# Side-chain replacements in a minibinder against a DUF6878 protein

Target, a DUF6878 domain-containing protein from Sphingomonadales (possibly a single domain of it): MTNPPFVPAFDMTAFLARQAEFDKRASEIFPVNKAAVLSVLARAGITLVTVRFDGGGDSGQIEEIDARSGESSADLPDTSVEIARCEFHDEEVRHVTVPLPEAIEAMCYDLLESKHGGWENNEGGYGEFTFDVAAGTIVFDFNYRIERSENHYHEL

Starting binder, 94 residues: MPFPHIDLSGVKSPDDAFSIVENLPPEDILALLPDGKPRNPVYRQDVDLDDDPDGGVRVRLRIYPGPDSYRIVVIVRFPDGIEPRVPIRRPRRR

Structure prediction before any mutation:
């Protein structure tokens, strides 16, 4: 006689372990996506991409993507790039081909969630990413908003 | 007129909430988002997984729209105050 099926209680520890594995996979795919995006930008003659974001009040999104070729403003090329993607319940990394702006946004949202999850909430945060193609770097400049109160008392 | 919402009434664990959200068609999710300005409104919903509001597990659902994609963030608040976040990103059109 086999054991009866069991109905597991909610396992908080197992959930947190899966979260940790998800975070690890996200960190492992970042360099792959960085290399892919910078390579496409380099081939297009783009030297700098700036991505501005703003969040707070339970709202938040990327507001602007600006590209430059040297000192001149440029459009992002109308091209696609293959990136790695891994979602929380995926057992393995998937490779998908997406438009270049979507890939840039995905990387930035992934970094926002990884480094400053909750940037959309309460006072929130804002800032920008700078992709420097020649240097091969992404600089992530993030600012939390701080709310302070100043009391003024009046007896009328 | 009824307002659209995601039915979370049967959720017993965070995995139930993920399953529901991950299996919704994009059209159904987009219908939850009101027509908006460039900075789009968010969809939000919370559900408690037990009867203990001070020490229970709470699932918080947030959907952040955007011009090219939307992001679903499932936030699980545990009784000890740890609050992991799981983002799910989808294109707005296919």
């Amino acid at each position: 006689m086999t054991n009866p099926p069991f109905v597991p209680a909610f396992d908080m520890t197992a959930f947190l372990a899966r979260q940790a594995e998800f975070d690890k996979r996200a960190s492992e795919i970042f360099p792959v996506n960085k290399a892919a995006v910078l390579s496409v930008l380099a081939r297009a003659g783009i030297t700098l991409v700036t991505v501005r974001f703003d969040g707070g009040g339970d709202s938040g999104q990327i507001e602007e993507i600006d590209a430059r070729s040297g000192e001149s403003s440029a459009d992002l090329p109308d091209t696609s790039v293959e990136i790695a993607r891994c979602e929380f319940h995926d057992e393995e990394v998937r490779h998908v081909t997406v438009p270049l702006p979507e890939a840039i946004e995905a990387m930035c949202y992934d970094l926002l969630e990884s480094k400053h999850g909750g940037w959309e909430n309460n006072e929130g945060g804002y800032g920008e990413f700078t992709f420097d193609v020649a240097a091969g770097t992404i600089v992530f400049d993030f600012n939390y908003r701080i709310e302070r109160s100043e009391n003024h008392y009046h007896e009328l | 007129m009824p307002f659209p919402h995601i039915d979370l009434s049967g959720v017993k664990s965070p995995d139930d909430a993920f399953s529901i959200v991950e299996n919704l068609p994009p059209e159904d999710i987009l219908a939850l988002l009101p027509d908006g300005k460039p900075r789009n409104p968010v969809y939000r919903q919370d559900v408690d997984l037990d009867d203990d509001p001070d020490g229970g597990v709470r699932v918080r659902l947030r959907i952040y729209p955007g011009p090219d994609s939307y992001r679903i963030v499932v936030i699980v608040r545990f009784p000890d105050g740890i609050e992991p976040r799981v983002p799910i990103r989808r294109p707005r059109r296919r």

The target site includes a hydrophobic patch (Phe10, Met12, Phe15, Leu16), a glycine-rich stretch from Asp54 to Glu63, and an acidic helix bearing Tyr109, followed by a loop with Glu120 and Asn121. All structures and binding outcomes here are computed from modeled complexes, not measured.

## Step 1

In p.Arg89Phe + p.Arg90Trp, binder Arg89 gives up a salt bridge to target Asp110, and Arg90 a glancing contact with target Glu87. The variant is a predicted hit comparable to the starting design, which is retained. Phe89 rests on target His89, and Trp90 on target Ile83, Arg85 and Ala106, so new packing may offset the lost charge pair.

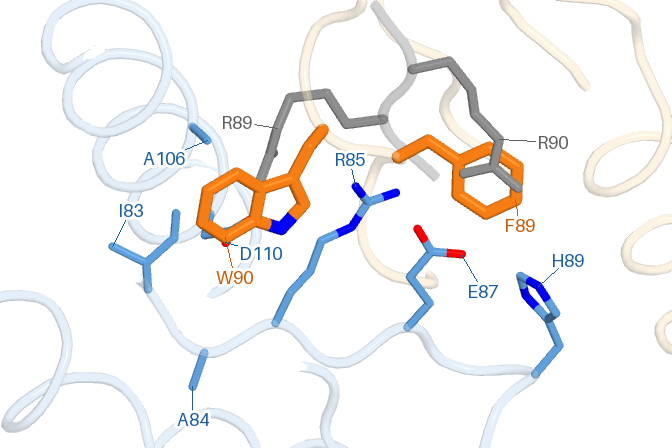
Binder p.Arg89Phe + p.Arg90Trp near target Arg85, His89 and Asp110, with old side chains gray, new ones orange and target residues blue. Only one of the repeated predictions is pictured each time, with dashes for its possible hydrogen bonds; the text follows the consensus of the predictions, so the two can differ.

## Step 2

The pair p.Pro14Phe + p.Phe78Pro alters two binder residues on the target's hydrophobic patch: helical Pro14 touches Phe10 and Phe15, and Phe78 touches all four patch residues. Our model suggests that the pair hinders recognition, and no reliable pose emerges. Proline may both shrink the nonpolar contact and disturb the strand at position 78.

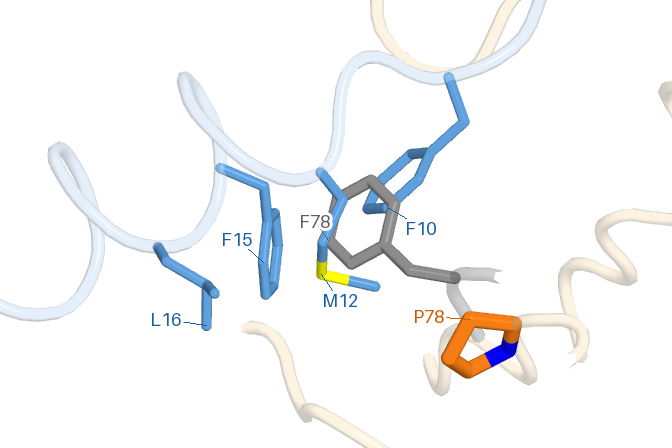
Binder p.Phe78Pro with target Phe10, Met12, Phe15 and Leu16.

## Step 3

Next is p.Arg39Leu + p.Phe78Leu + p.Arg89Lys. Binder loop residue Arg39 bonds to target Glu63 and the Asp54 backbone, Phe78 covers the patch, and Arg89 pairs with target Asp110. Predicted affinity worsens sharply, leaving the pose uncertain. Leucine cannot make arginine's polar bonds and covers less surface than phenylalanine; either could matter.

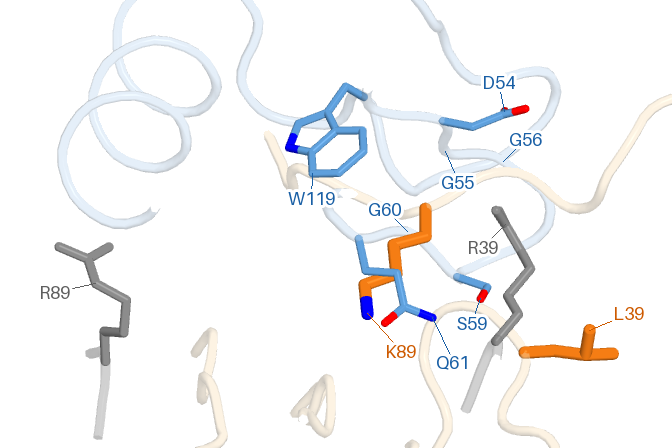
Binder p.Arg89Lys + p.Arg39Leu, overlaid on the earlier pose, with target Asp54, Ser59 and Gln61.

## Step 4

With p.Arg71Gln + p.Phe78Met + p.Arg89Lys, the same patch and Asp110 contacts are altered alongside binder strand residue Arg71, which engages target Tyr109, Glu120 and the Gly60 backbone. These replacements likely make a looser binder, with no dependable placement. Neutral glutamine forfeits the Glu120 salt bridge, though the loss of the Phe78 ring could also contribute.

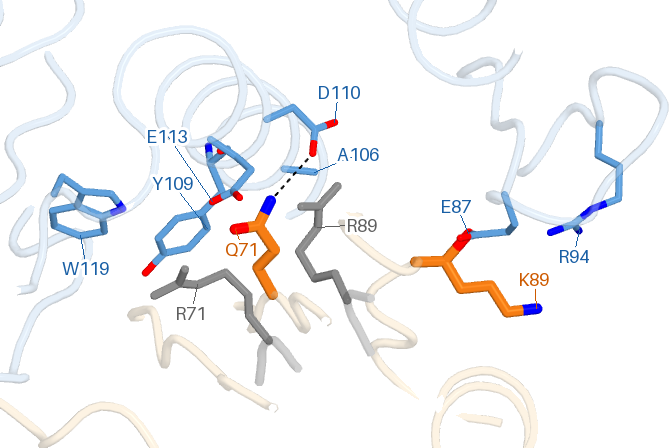
Binder p.Arg89Lys + p.Arg71Gln with target Tyr109, Asp110 and Glu113.

## Step 5

In p.Arg62Ile + p.Pro87His, both binder sites lie in strands: Arg62 pairs with target Asp58, and Pro87 lies against target Phe22 and Glu113. The variant is a far weaker predicted hit than the best design so far, and its pose is unresolved. The lost charge pair or a poorly fitting histidine ring may be responsible.

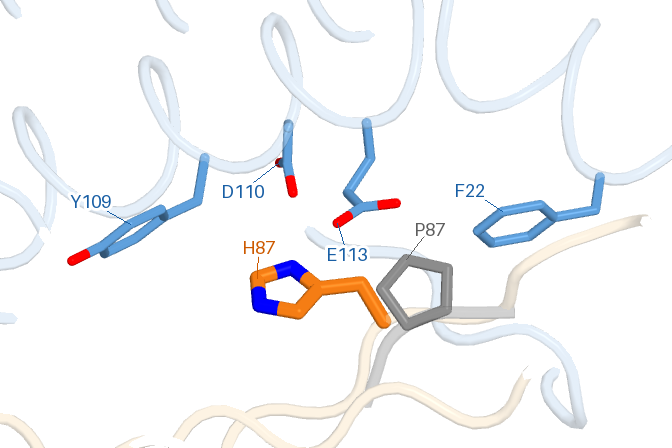
Binder p.Pro87His with target Phe22, Tyr109 and Glu113.

## Step 6

The set p.Arg39Gln + p.Pro65Ala + p.Arg71Pro replaces the binder arginines paired with target Glu63 and Glu120, plus a proline that grazes target Gln61. Our model suggests that it severely hinders recognition, and offers no trustworthy complex. Two positive charges leave an acidic site, and proline may distort the strand at position 71.

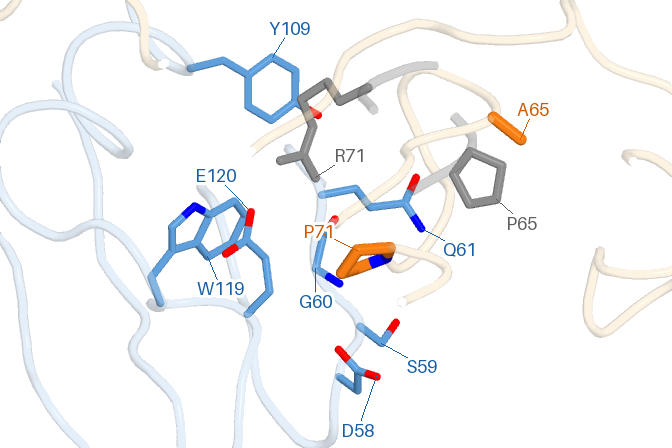
Binder p.Arg71Pro + p.Pro65Ala, overlaid on the earlier pose, with target Gly60, Gln61 and Glu120.

## Step 7

In p.Tyr64Arg + p.Phe78Leu, binder strand residue Tyr64 starts out hydrogen-bonded to target Asp58 and Asn121 and against Ser59 and Glu120, while Phe78 sits on the patch. Computed affinity drops steeply, with no convincing pose. Arginine complements the local charge but may not reproduce tyrosine's fit, and the patch also loses an aromatic partner.

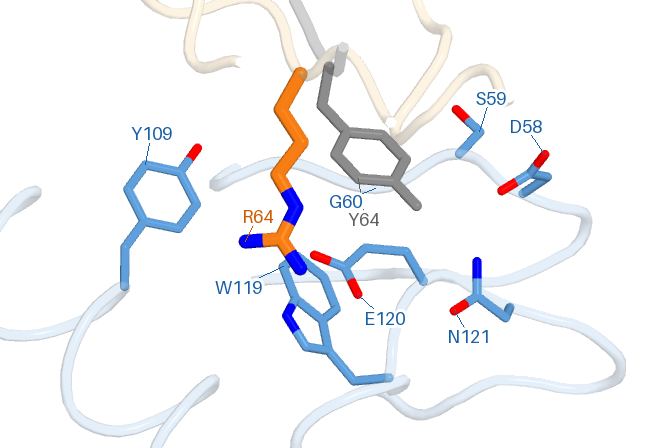
Binder p.Tyr64Arg, overlaid on the earlier pose, with target Asp58, Glu120 and Asn121.

## Step 8

The pair p.Ile82Val + p.Arg90Lys changes binder loop residues that only brush target Leu16 and Glu87, respectively. It likely makes a much looser binder, and the pose becomes uncertain. The contacts do not explain so large an effect from such conservative replacements.

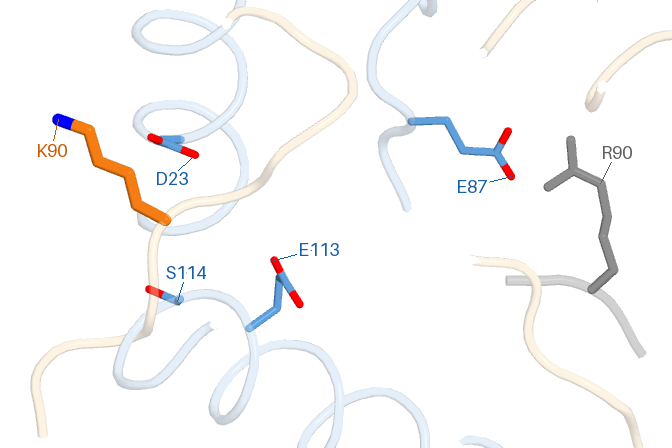
Binder p.Arg90Lys, overlaid on the earlier pose, with target Glu87 and Glu113.

## Step 9

With p.Tyr64Ile + p.Ser69Gly, the binder exchanges the tyrosine bonded to target Asp58 and Asn121 and a serine at the fringe of target Glu105. The result is a much weaker predicted hit, without a reliable pose. Isoleucine has neither ring nor hydroxyl, and glycine may loosen its strand.

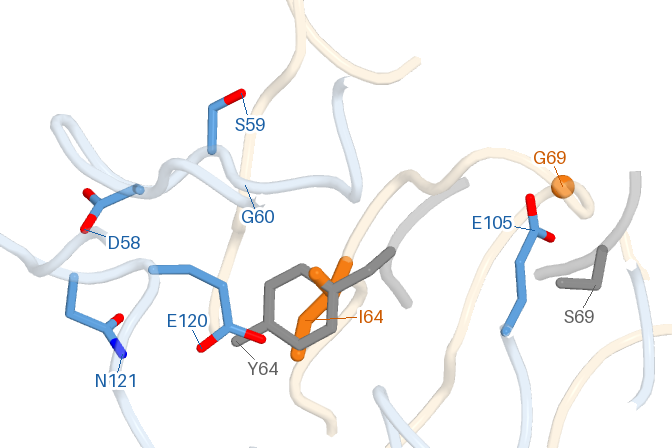
Binder p.Tyr64Ile + p.Ser69Gly with target Asp58, Glu105 and Asn121.

## Step 10

The set p.Pro38Thr + p.Arg39His + p.Arg44Tyr faces the target's glycine-rich stretch. The binder's Pro38 backbone bonds to target Gln61, while its Arg39 and Arg44 pair with target Glu63 and Asp58. Our model suggests that the set hinders recognition, and cannot place the binder with confidence. Losing two salt bridges is a plausible cause.

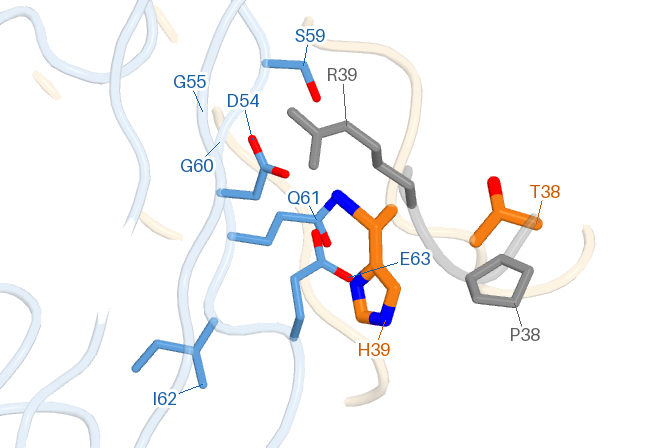
Binder p.Arg39His + p.Pro38Thr with target Asp54, Gln61 and Glu63.

## Step 11

In p.Glu22Asp + p.Val86Ile, binder helix residue Glu22 bonds to target His89 but lies near the like-charged target Glu87, and strand residue Val86 touches target Phe88. Predicted affinity improves, making this the best design so far. Asp22 keeps the hydrogen bond without the close approach to Glu87, and Ile86 additionally reaches target Gln19. Reduced repulsion and fuller packing may both help.

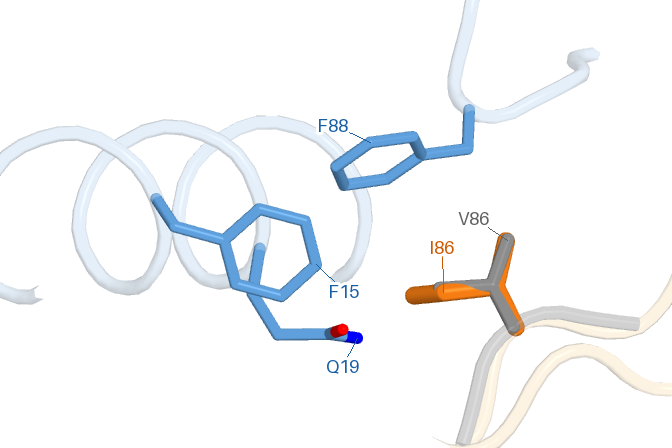
Binder p.Val86Ile with target Phe15, Gln19 and Phe88.

## Step 12

The pair p.Leu49Tyr + p.Val76Leu enlarges binder residues touching target Phe10 and Phe15, respectively. It likely makes a far looser binder than the step 11 design, and no firm pose results. The patch may lack room for the added bulk, or the binder's own packing may suffer.

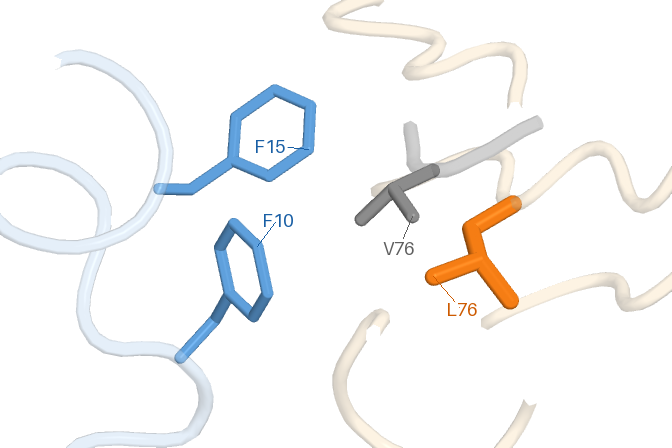
Binder p.Val76Leu with target Phe10 and Phe15.

## Step 13

In p.Asn40Ser + p.Ser69Trp + p.Arg89Tyr, the binder's Asn40 backbone bonds to target Ser59, Ser69 skims target Glu105, and Arg89 contacts target Ala106 and Asp110. The variant is a stronger predicted hit and becomes the best design so far. In a shifted pose, Ser40 bonds backbone to backbone with target Gly60, both new rings lie against target Arg85, and Trp69 also engages target Glu102. Aromatic packing on arginine may outweigh the lost Asp110 salt bridge, though no replacement is isolated.

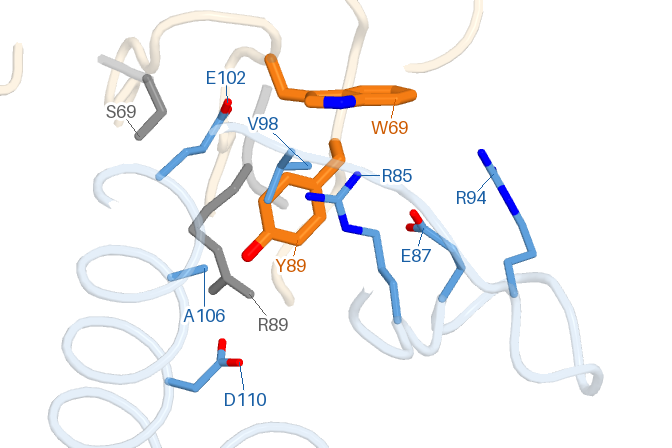
Binder p.Arg89Tyr + p.Ser69Trp with target Arg85, Glu102 and Asp110.

## Step 14

The pair p.Arg62Phe + p.Tyr64Ala targets binder Arg62, now bonded to target Asp58, Glu120 and Asn121, and Tyr64, now contacting target Tyr109 and Glu120. Our model suggests that it strongly hinders recognition. Phe62 merely rests against Glu120, and Ala64 makes no lasting contact. Stripping polar partners from this acidic region probably accounts for the decline.

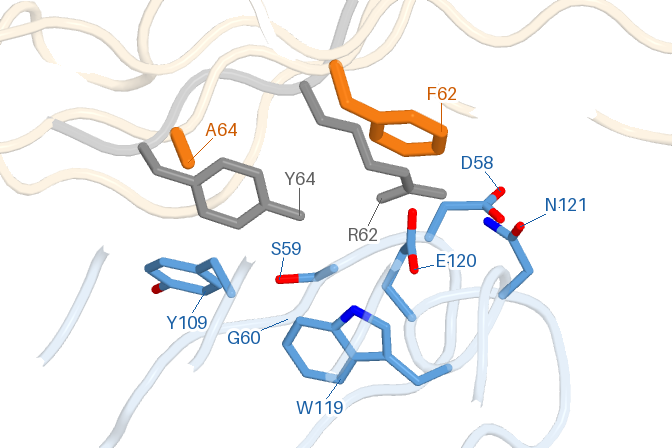
Binder p.Arg62Phe + p.Tyr64Ala with target Asp58, Glu120 and Asn121.

## Step 15

In p.Gly66Leu + p.Pro87Gln, binder strand residue Gly66 scarcely reaches target Glu102, and Pro87 touches target Phe22. Computed affinity improves over step 13, and both replacements are carried forward. The pose moves: Leu66 meets target Gln61 and Tyr109, while Gln87 lies along target Tyr109 and Glu113 and bonds to the Tyr109 backbone. Binder Arg62 loses its salt bridges, but Arg39 gains one to target Asp54. Fuller enclosure of Tyr109 may underlie the gain, with flexible glutamine perhaps fitting where histidine in step 5 did not.

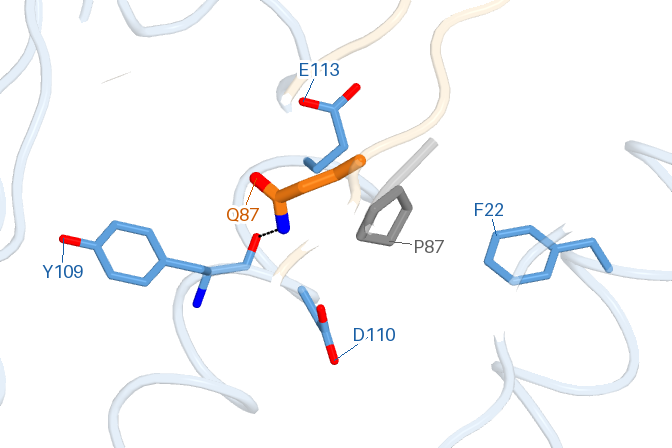
Binder p.Pro87Gln with target Phe22, Tyr109 and Glu113.

## Step 16

The set p.Asp51Pro + p.Tyr64Phe + p.Tyr89Leu replaces binder Asp51, which has no persistent target contact, and two tyrosines. Tyr64 bonds to target Asn121, and Tyr89 to target Glu105 and Arg85. It likely makes a much looser binder. Phe64 still touches target Glu120, and Leu89 target Ala106 and Tyr109, but those hydrogen bonds vanish and the pose shifts. The missing hydroxyls may be the cause, although Pro51 could also alter its loop.

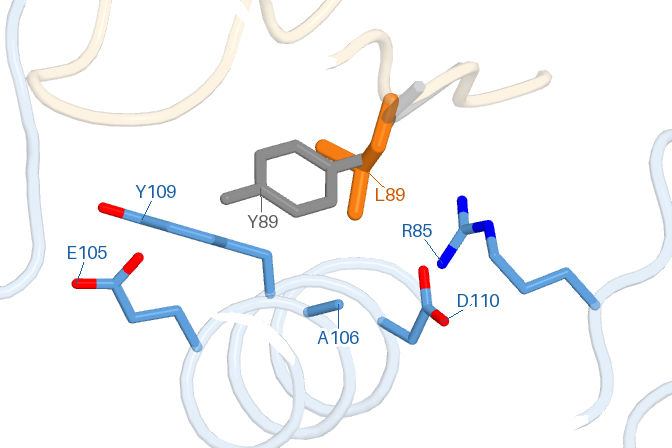
Binder p.Tyr89Leu with target Glu105, Ala106 and Tyr109.

## Final design and target preferences

The best design overall comes from step 15 and combines the replacements of steps 11, 13 and 15. It has a confidently modeled interface and is predicted to bind far better than the starting design.

Final sequence: MPFPHIDLSGVKSPDDAFSIVDNLPPEDILALLPDGKPRSPVYRQDVDLDDDPDGGVRVRLRIYPLPDWYRIVVIVRFPDGIEPRIQIYRPRRR

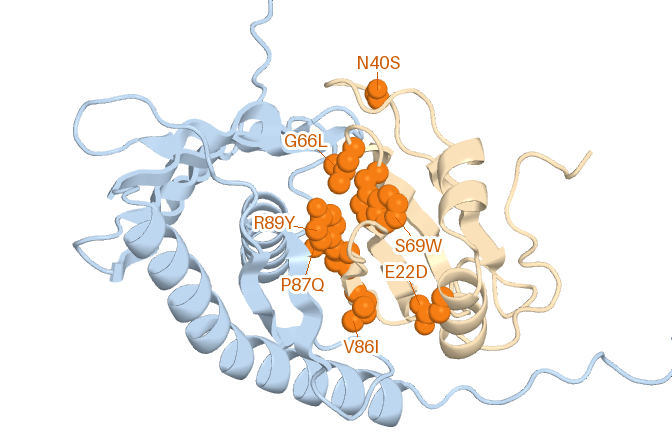
The final complex, with the target pale blue, the binder pale orange and side chains that differ from the start as orange spheres.

Because replacements come in groups, individual preferences remain inferences. On the target's hydrophobic patch, the predictions favor binder Phe78, supported by Pro14, Val76 and Pro84. Facing the acidic residues, they favor binder arginines at 39, 44, 71 and 85, which pair with target Asp54, Asp58, Glu120 and Glu113. Binder position 64 appears to need both the ring and the hydroxyl of tyrosine, as every variant lacking it fares much worse in the models.

Around target Tyr109, the predictions favor nonpolar Leu66 and hydrogen-bonding Gln87 and Tyr89 on the binder. Binder Asp22, Ser40, Trp69 and Ile86 also accompany predicted gains, although Trp69's contacts do not persist in the final pose. The models argue against exchanging Phe78 or Tyr64, neutralizing Arg39, Arg44 or Arg71, placing proline at strand positions 71 or 78, and enlarging positions 49 and 76 together.